Researcher: The target is the acetolactate synthase small subunit from Chryseobacterium, possibly just one domain of it: MTGKKEFTVTVYMQNRTGVLNRVSIIFSRRRVNIESLNVTSSEMPGIKKVVFVLSEAEEAMRKIIRQIEKQIDVLQVYHHINSPVSAIVSNN

The starting binder is an antibody Fv, numbered sequentially along each chain: VH: EVQLLESGGGLVQPGGSLRLSCAASGFTFSDVTLSWVRQAPGKGLEWVSAIDLKIGIIYYADSVKGRFTISRDNSKNTLYLQMNSLRAEDTAVYYCARDDSKSSDSLDLWGRGTLVTVSS VL: QSVLTQPPSVSAAPGQKVTISCSGSSSLIGAGYMSWYQQLPGTAPKLLIYDDDDRPSGIPDRFSGSKSGTSATLGITGLQTGDEADYYCGTFDNSHLAFVFGGGTKLTVL

Modelled complex:
């Protein structure tokens, strides 16, 4: 067991060239694989919503999120640990 | 033994060229980022260039952009730095250093360096 | 151009504590993770601290790192004559995609 958990990380950022690349590079440099990425418009003009699904140890993910929160043009970052649905089902 | 070993330093005239090599052993070459860092005599450390060997992203300091080229040969576990249009201010000990991917902000393994002297 | 500023020198007696500061912009120090390097005379640098305050295996706990605002600090307690060296802070500048070192601090143990 590596202690890795699945996270959903939601980033609200300015819709400017290069901001998504700068955020994604932080994950790559820490060798965190992006399992999925979804980019949508937000309700606020000029701001995009990016949702990442990733796997990492909880302590390492907290360090990465702290770094992302402080990047220029990143407005807010939310995260939660995804619950394993299959574990719940197999108990029944 | 985990190590980095630089070679290829020497004396060169201004405007000349030199290629440095860094041989890596004891770790998976393709899983790390390798950097060149230089230190002029009596001066501090200056980062020069890096390559992320896993995904192929290359970085250069502004002071060397357009003159230096970082490259690798994965089959030989070797990093290179091609230095062209050399100037006196490029005189330094050149170190090879590793970022092992646990932190993108640290260099955890260093070679012992190779001296480049640019002098007329 | 991103800059990390360190005092050029510090000194203290054996057994005492010393701190070495490293300052820069909030986009550099606040947004990044700091590392610290020791360079003994005539040798290559060695990593002392990464991720602001973590020690690699083999680094004694009398070396510590901390960060507040736009300043990072290396602390060394129980100074020994073998700690005489140059010390550098460093971080990756994610805005310019470049690694940055401080100017270095010479520690003298008197």

What does the site look like?

Modeller: It is mostly helical and rich in positive charge. The target presents Arg22, Arg29, Arg30, Arg31, Lys63, Arg66 and Lys70, along with hydrophobic Ile25 and Ile26 and polar Gln67 and Gln71. All structures and binding effects here come from a prediction model, not from laboratory measurement.

Researcher: The first step changes heavy-chain Lys54 to Arg, in CDR-H2. What happens?

Modeller: Predicted binding is reduced. Like the lysine, the arginine lies against the target's Arg31, and it adds a hydrogen bond to the backbone of the target's Ser28. But its positive charge sits close to that of Arg31, and heavy-chain Asp52 loses its salt bridge there, which may outweigh the gain.

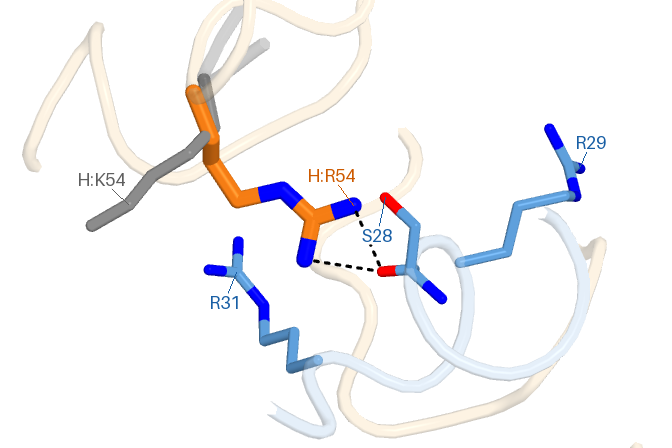
Heavy-chain Lys54 to Arg, with the old side chain gray, the new one orange, and target Ser28, Arg29 and Arg31 blue. Only one of the repeated predictions is pictured each time, with dashes for its possible hydrogen bonds; some don't hold up in repeat predictions, and the text doesn't count them.

Researcher: What about light-chain Gly32 to Asn, in CDR-L1?

Modeller: That improves predicted binding and becomes the current lead. Glycine only grazes the target's Gln67, whereas asparagine supplies an amide that hydrogen-bonds to it, a likely source of the gain.

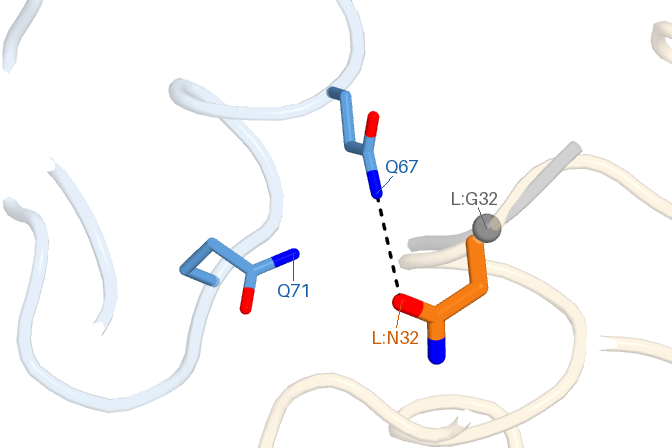
Light-chain Gly32 to Asn, with target Gln67 and Gln71.

Researcher: Next come three heavy-chain edits together: Asp52 to His in CDR-H2, and Ser104 to Ile and Asp105 to Arg in CDR-H3.

Modeller: Predicted binding is greatly reduced, and the antibody cannot be placed reliably. In the current lead, Asp52 and Asp105 form salt bridges with the target's Arg31 and Arg29 respectively, and Ser104 hydrogen-bonds to its Arg30. Removing acids and adding a base plausibly suits this positive surface poorly, though no single edit can be blamed.

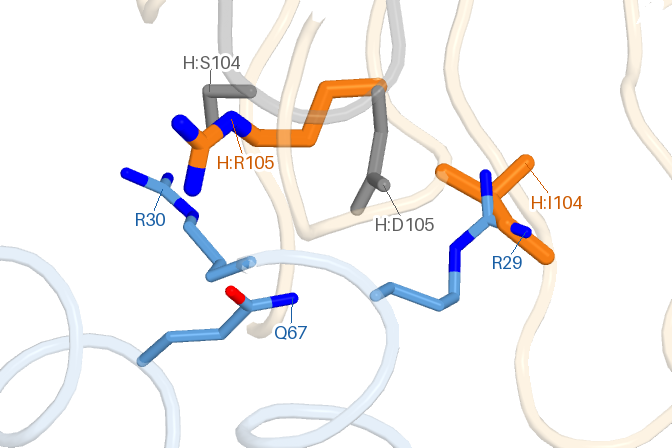
Heavy-chain Asp105 to Arg and Ser104 to Ile, laid onto the earlier design's pose, with target Arg29, Arg30 and Gln67.

Researcher: And light-chain Phe92 to Leu, in CDR-L3?

Modeller: Predicted binding is sharply reduced, again with no trustworthy pose. The phenylalanine rests against the target's Arg29. An aromatic ring offers arginine a broad, flat face, which branched leucine probably cannot replace.

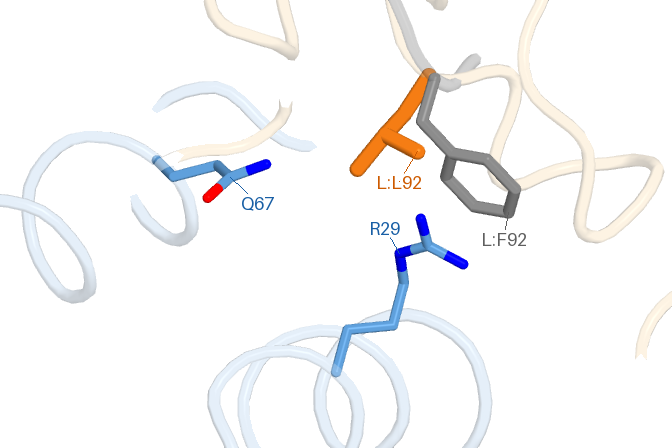
Light-chain Phe92 to Leu, with target Arg29 and Gln67.

Researcher: How does light-chain Tyr33 to Asn, in CDR-L1, fare?

Modeller: It brings a large reduction in predicted binding. The tyrosine lies along the target's Lys63 and Gln67 and hydrogen-bonds to the Lys63 backbone. The shorter asparagine manages only a hydrogen bond to Gln67, while light-chain Asn32 loses its own. Light-chain Asn94 also lets go of the target's Ile26 and Gln71, suggesting that the ring steadies the wider interface.

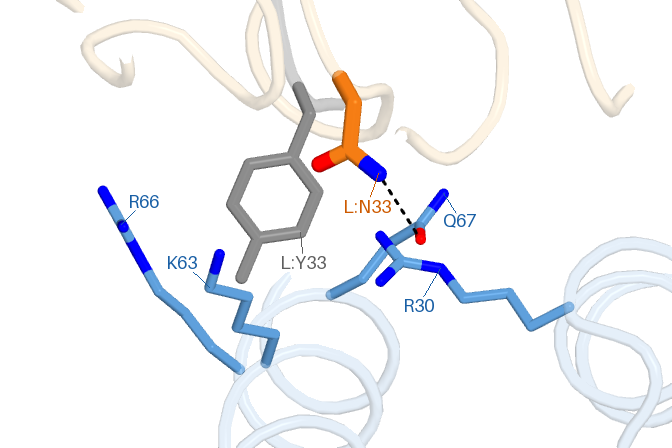
Light-chain Tyr33 to Asn, with target Arg30, Lys63, Arg66 and Gln67.

Researcher: What does heavy-chain Tyr59 to Ala do in CDR-H2?

Modeller: Predicted binding is essentially unchanged, so the current lead stays. This tyrosine only brushes the target's Ile25 and Arg29, and alanine makes no lasting contact. Heavy-chain Lys102 gains contact with the target's Arg31 while some light-chain contacts lapse, including the hydrogen bonds from Asn32 to target Gln67 and Asn94 to target Gln71. A ring so loosely engaged seems dispensable.

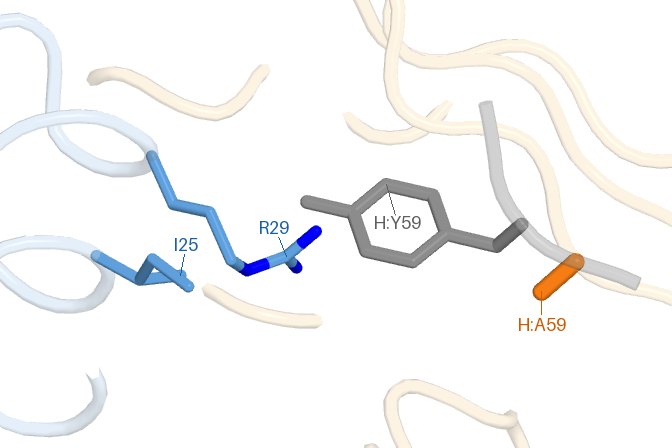
Heavy-chain Tyr59 to Ala, with target Ile25 and Arg29.

Researcher: Now a light-chain combination: Gly30 to Trp in CDR-L1, with Phe92 to Glu and Asn94 to Trp in CDR-L3.

Modeller: Together they reduce predicted binding. Trp30 leans on the target's Lys70, which glycine hardly reached, and Glu92 replaces ring contact with a salt bridge to the target's Arg29. Trp94 covers target Ile25, Ile26 and Arg29, but gives up the asparagine's hydrogen bonds to Gln71 and the Arg22 backbone.

Elsewhere, heavy-chain Asp105 loses its bridge to Arg29, light-chain Ala31 loses its backbone hydrogen bond to Gln71, and light-chain Lys67 comes near the like-charged Lys70. The new contacts apparently fail to repay these costs, and the edits cannot be judged separately.

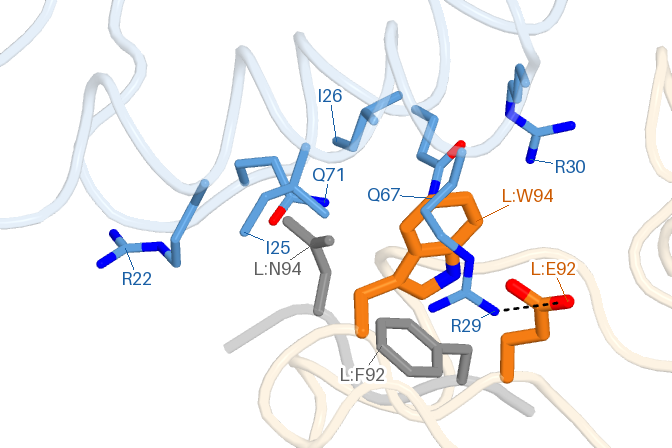
Light-chain Asn94 to Trp and Phe92 to Glu, with target residues including Ile25, Ile26, Arg29 and Gln71.

Researcher: What comes of heavy-chain Asp99 to Glu, in CDR-H3?

Modeller: Predicted binding is improved, and the edit joins the current lead. Both acids form a salt bridge with the target's Arg29. Glutamate's extra methylene may allow a more comfortable geometry, but the contacts alone do not explain the gain.

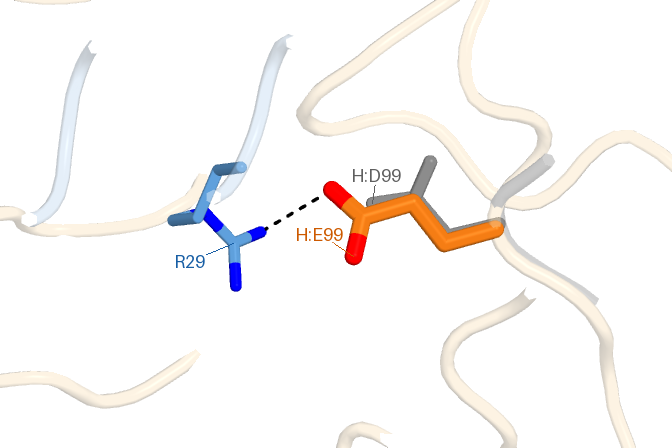
Heavy-chain Asp99 to Glu, with target Arg29.

Researcher: And light-chain Asp54 to Ser, in CDR-L2?

Modeller: Here predicted binding is reduced. The aspartate forms a salt bridge with the target's Lys63, which the neutral serine scarcely reaches. Losing that bridge with no new contact in return may be the cost.

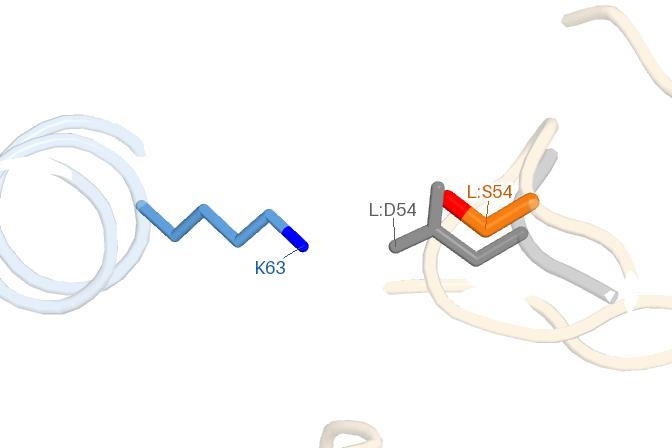
Light-chain Asp54 to Ser, with target Lys63.

Researcher: Suppose the step is light-chain Asn94 to Tyr, in CDR-L3.

Modeller: Predicted binding improves, making this the current lead. The asparagine touches the target's Ile26 and hydrogen-bonds to its Gln71 and Arg22 backbone. Tyrosine instead spreads over Ile25, Ile26 and Arg29, and hydrogen-bonds to Arg29. Light-chain Asn32 picks up a bond to Gln71, and heavy-chain Lys54 settles against the target's Arg31. A ring with a polar tip seems to suit isoleucines bordered by arginine. Tryptophan covered the same patch, but its companion edits prevent a fair comparison.

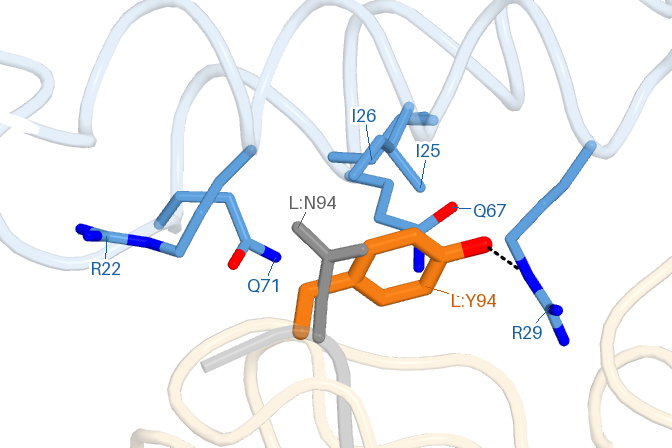
Light-chain Asn94 to Tyr, with target residues including Arg22, Ile25, Ile26 and Arg29.

Researcher: What about heavy-chain Ile58 to Thr, in CDR-H2?

Modeller: It leaves predicted binding about the same and is not kept. Neither side chain stays in contact with the target, so the added polarity probably matters little.

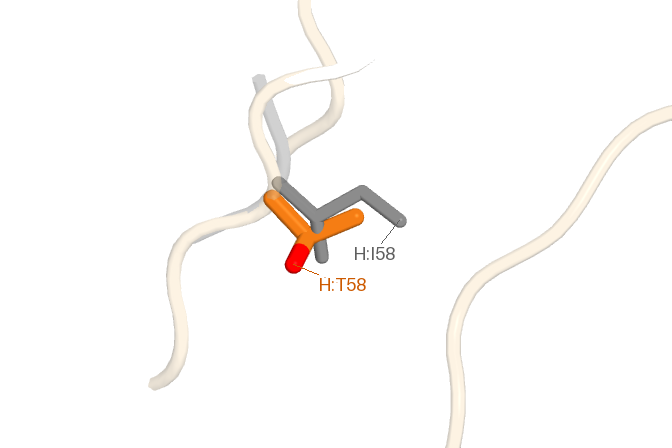
Heavy-chain Ile58 to Thr, with no target residue near enough to draw.

Researcher: How does heavy-chain Lys54 to Arg behave in the current lead?

Modeller: Once more, predicted binding is reduced. The arginine now hydrogen-bonds to both the side chain and backbone of the target's Ser28. Yet it still brings like charge close to the target's Arg31, and the bridge from heavy-chain Asp52 disappears again.

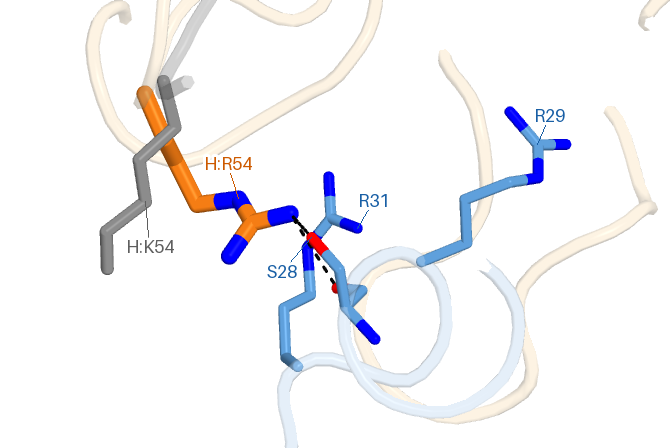
Heavy-chain Lys54 to Arg, with target Ser28, Arg29 and Arg31.

Researcher: And heavy-chain Lys54 to Arg together with light-chain Met34 to Val in CDR-L1 and Ser95 to Ile in CDR-L3?

Modeller: The combination improves predicted binding, and all three edits enter the current lead. Arg54 makes its familiar trade, gaining the target's Ser28 backbone while heavy-chain Asp52 loses its bridge. Neither methionine nor valine at light-chain 34 holds a target contact. Ile95 nestles against the target's Arg22, which serine only skimmed, and light-chain Tyr94 now reaches Arg22 too.

Since Arg54 alone is unfavorable, the light-chain edits probably supply the benefit. The contact at Arg22 is the visible candidate, but an indirect effect of Val34 cannot be excluded.

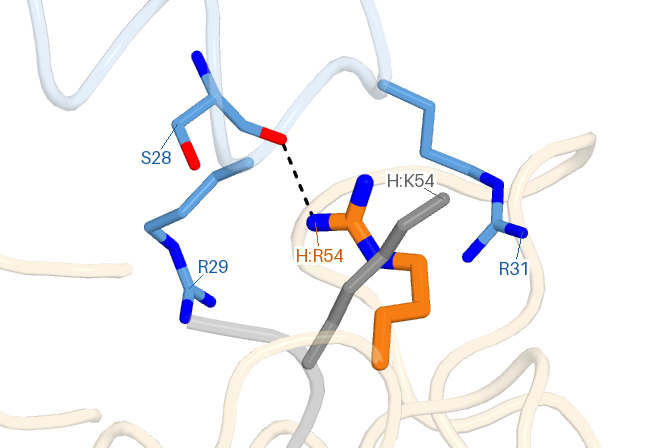
Heavy-chain Lys54 to Arg in the combined variant, with target Ser28, Arg29 and Arg31.

Researcher: What happens with heavy-chain Glu99 to Gly, in CDR-H3?

Modeller: Predicted binding is about unchanged, and the current lead keeps its glutamate. Glycine gives up the salt bridge to the target's Arg29, while heavy-chain Ser104 gains contact with that arginine and may compensate. So although glutamate outperformed aspartate earlier, an acid is not essential here in this design.

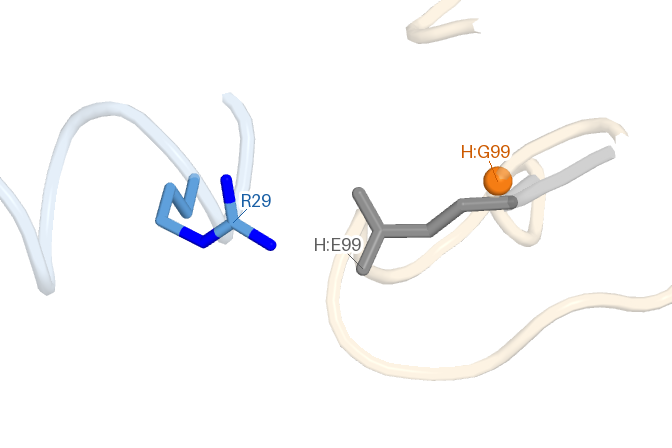
Heavy-chain Glu99 to Gly, with target Arg29.

Researcher: And light-chain Asp54 to Pro, in CDR-L2?

Modeller: There is no real change in predicted binding, so the edit is not adopted. Proline loses the bridge to the target's Lys63, as serine did. This time, however, heavy-chain Asp52 regains its bridge to the target's Arg31, and heavy-chain Arg54 adds a hydrogen bond to the target's Ser28. These gains may offset the loss, though the surrounding design also differs from the one that carried serine.

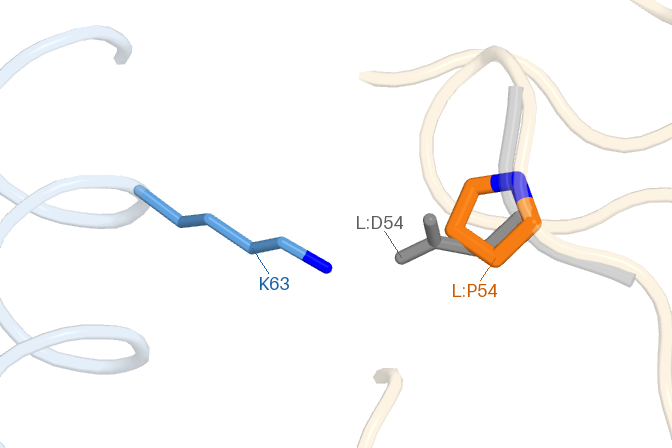
Light-chain Asp54 to Pro, with target Lys63.

Researcher: Which design is best overall?

Modeller: The current lead, with a confidently modelled interface and predicted binding greatly improved over the start. It carries heavy-chain Lys54 to Arg and Asp99 to Glu, plus light-chain Gly32 to Asn, Met34 to Val, Asn94 to Tyr and Ser95 to Ile.

Its sequence is: VH: EVQLLESGGGLVQPGGSLRLSCAASGFTFSDVTLSWVRQAPGKGLEWVSAIDLRIGIIYYADSVKGRFTISRDNSKNTLYLQMNSLRAEDTAVYYCAREDSKSSDSLDLWGRGTLVTVSS VL: QSVLTQPPSVSAAPGQKVTISCSGSSSLIGANYVSWYQQLPGTAPKLLIYDDDDRPSGIPDRFSGSKSGTSATLGITGLQTGDEADYYCGTFDYIHLAFVFGGGTKLTVL

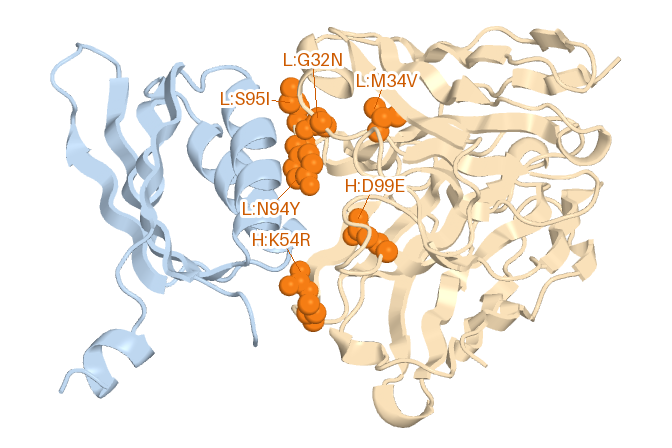
The whole final complex, with the target pale blue, the binder pale orange and side chains that differ from the start as orange spheres.

Researcher: So what does this target want from a binder?

Modeller: The predictions favor light-chain aromatics: Phe92 against the target's Arg29, Tyr33 along its Lys63 and Gln67, and Tyr94 across its Ile25 and Ile26. They also favor an amide at light-chain 32 for the target's glutamines and, less certainly, a hydrophobic side chain at light-chain 95 beside its Arg22.

Acids complement the surrounding charge, with heavy-chain Glu99 and Asp105 meeting the target's Arg29, and light-chain Asp51 and Asp54 meeting its Lys63. Glu99 and Asp54 can each be spared in variants where other contacts appear, and heavy-chain 58 and 59 tolerate smaller residues. The predictions argue against shrinking light-chain Phe92 or Tyr33, against arginine at heavy-chain 54 on its own, and, more tentatively, against swapping several acids for neutral or basic residues.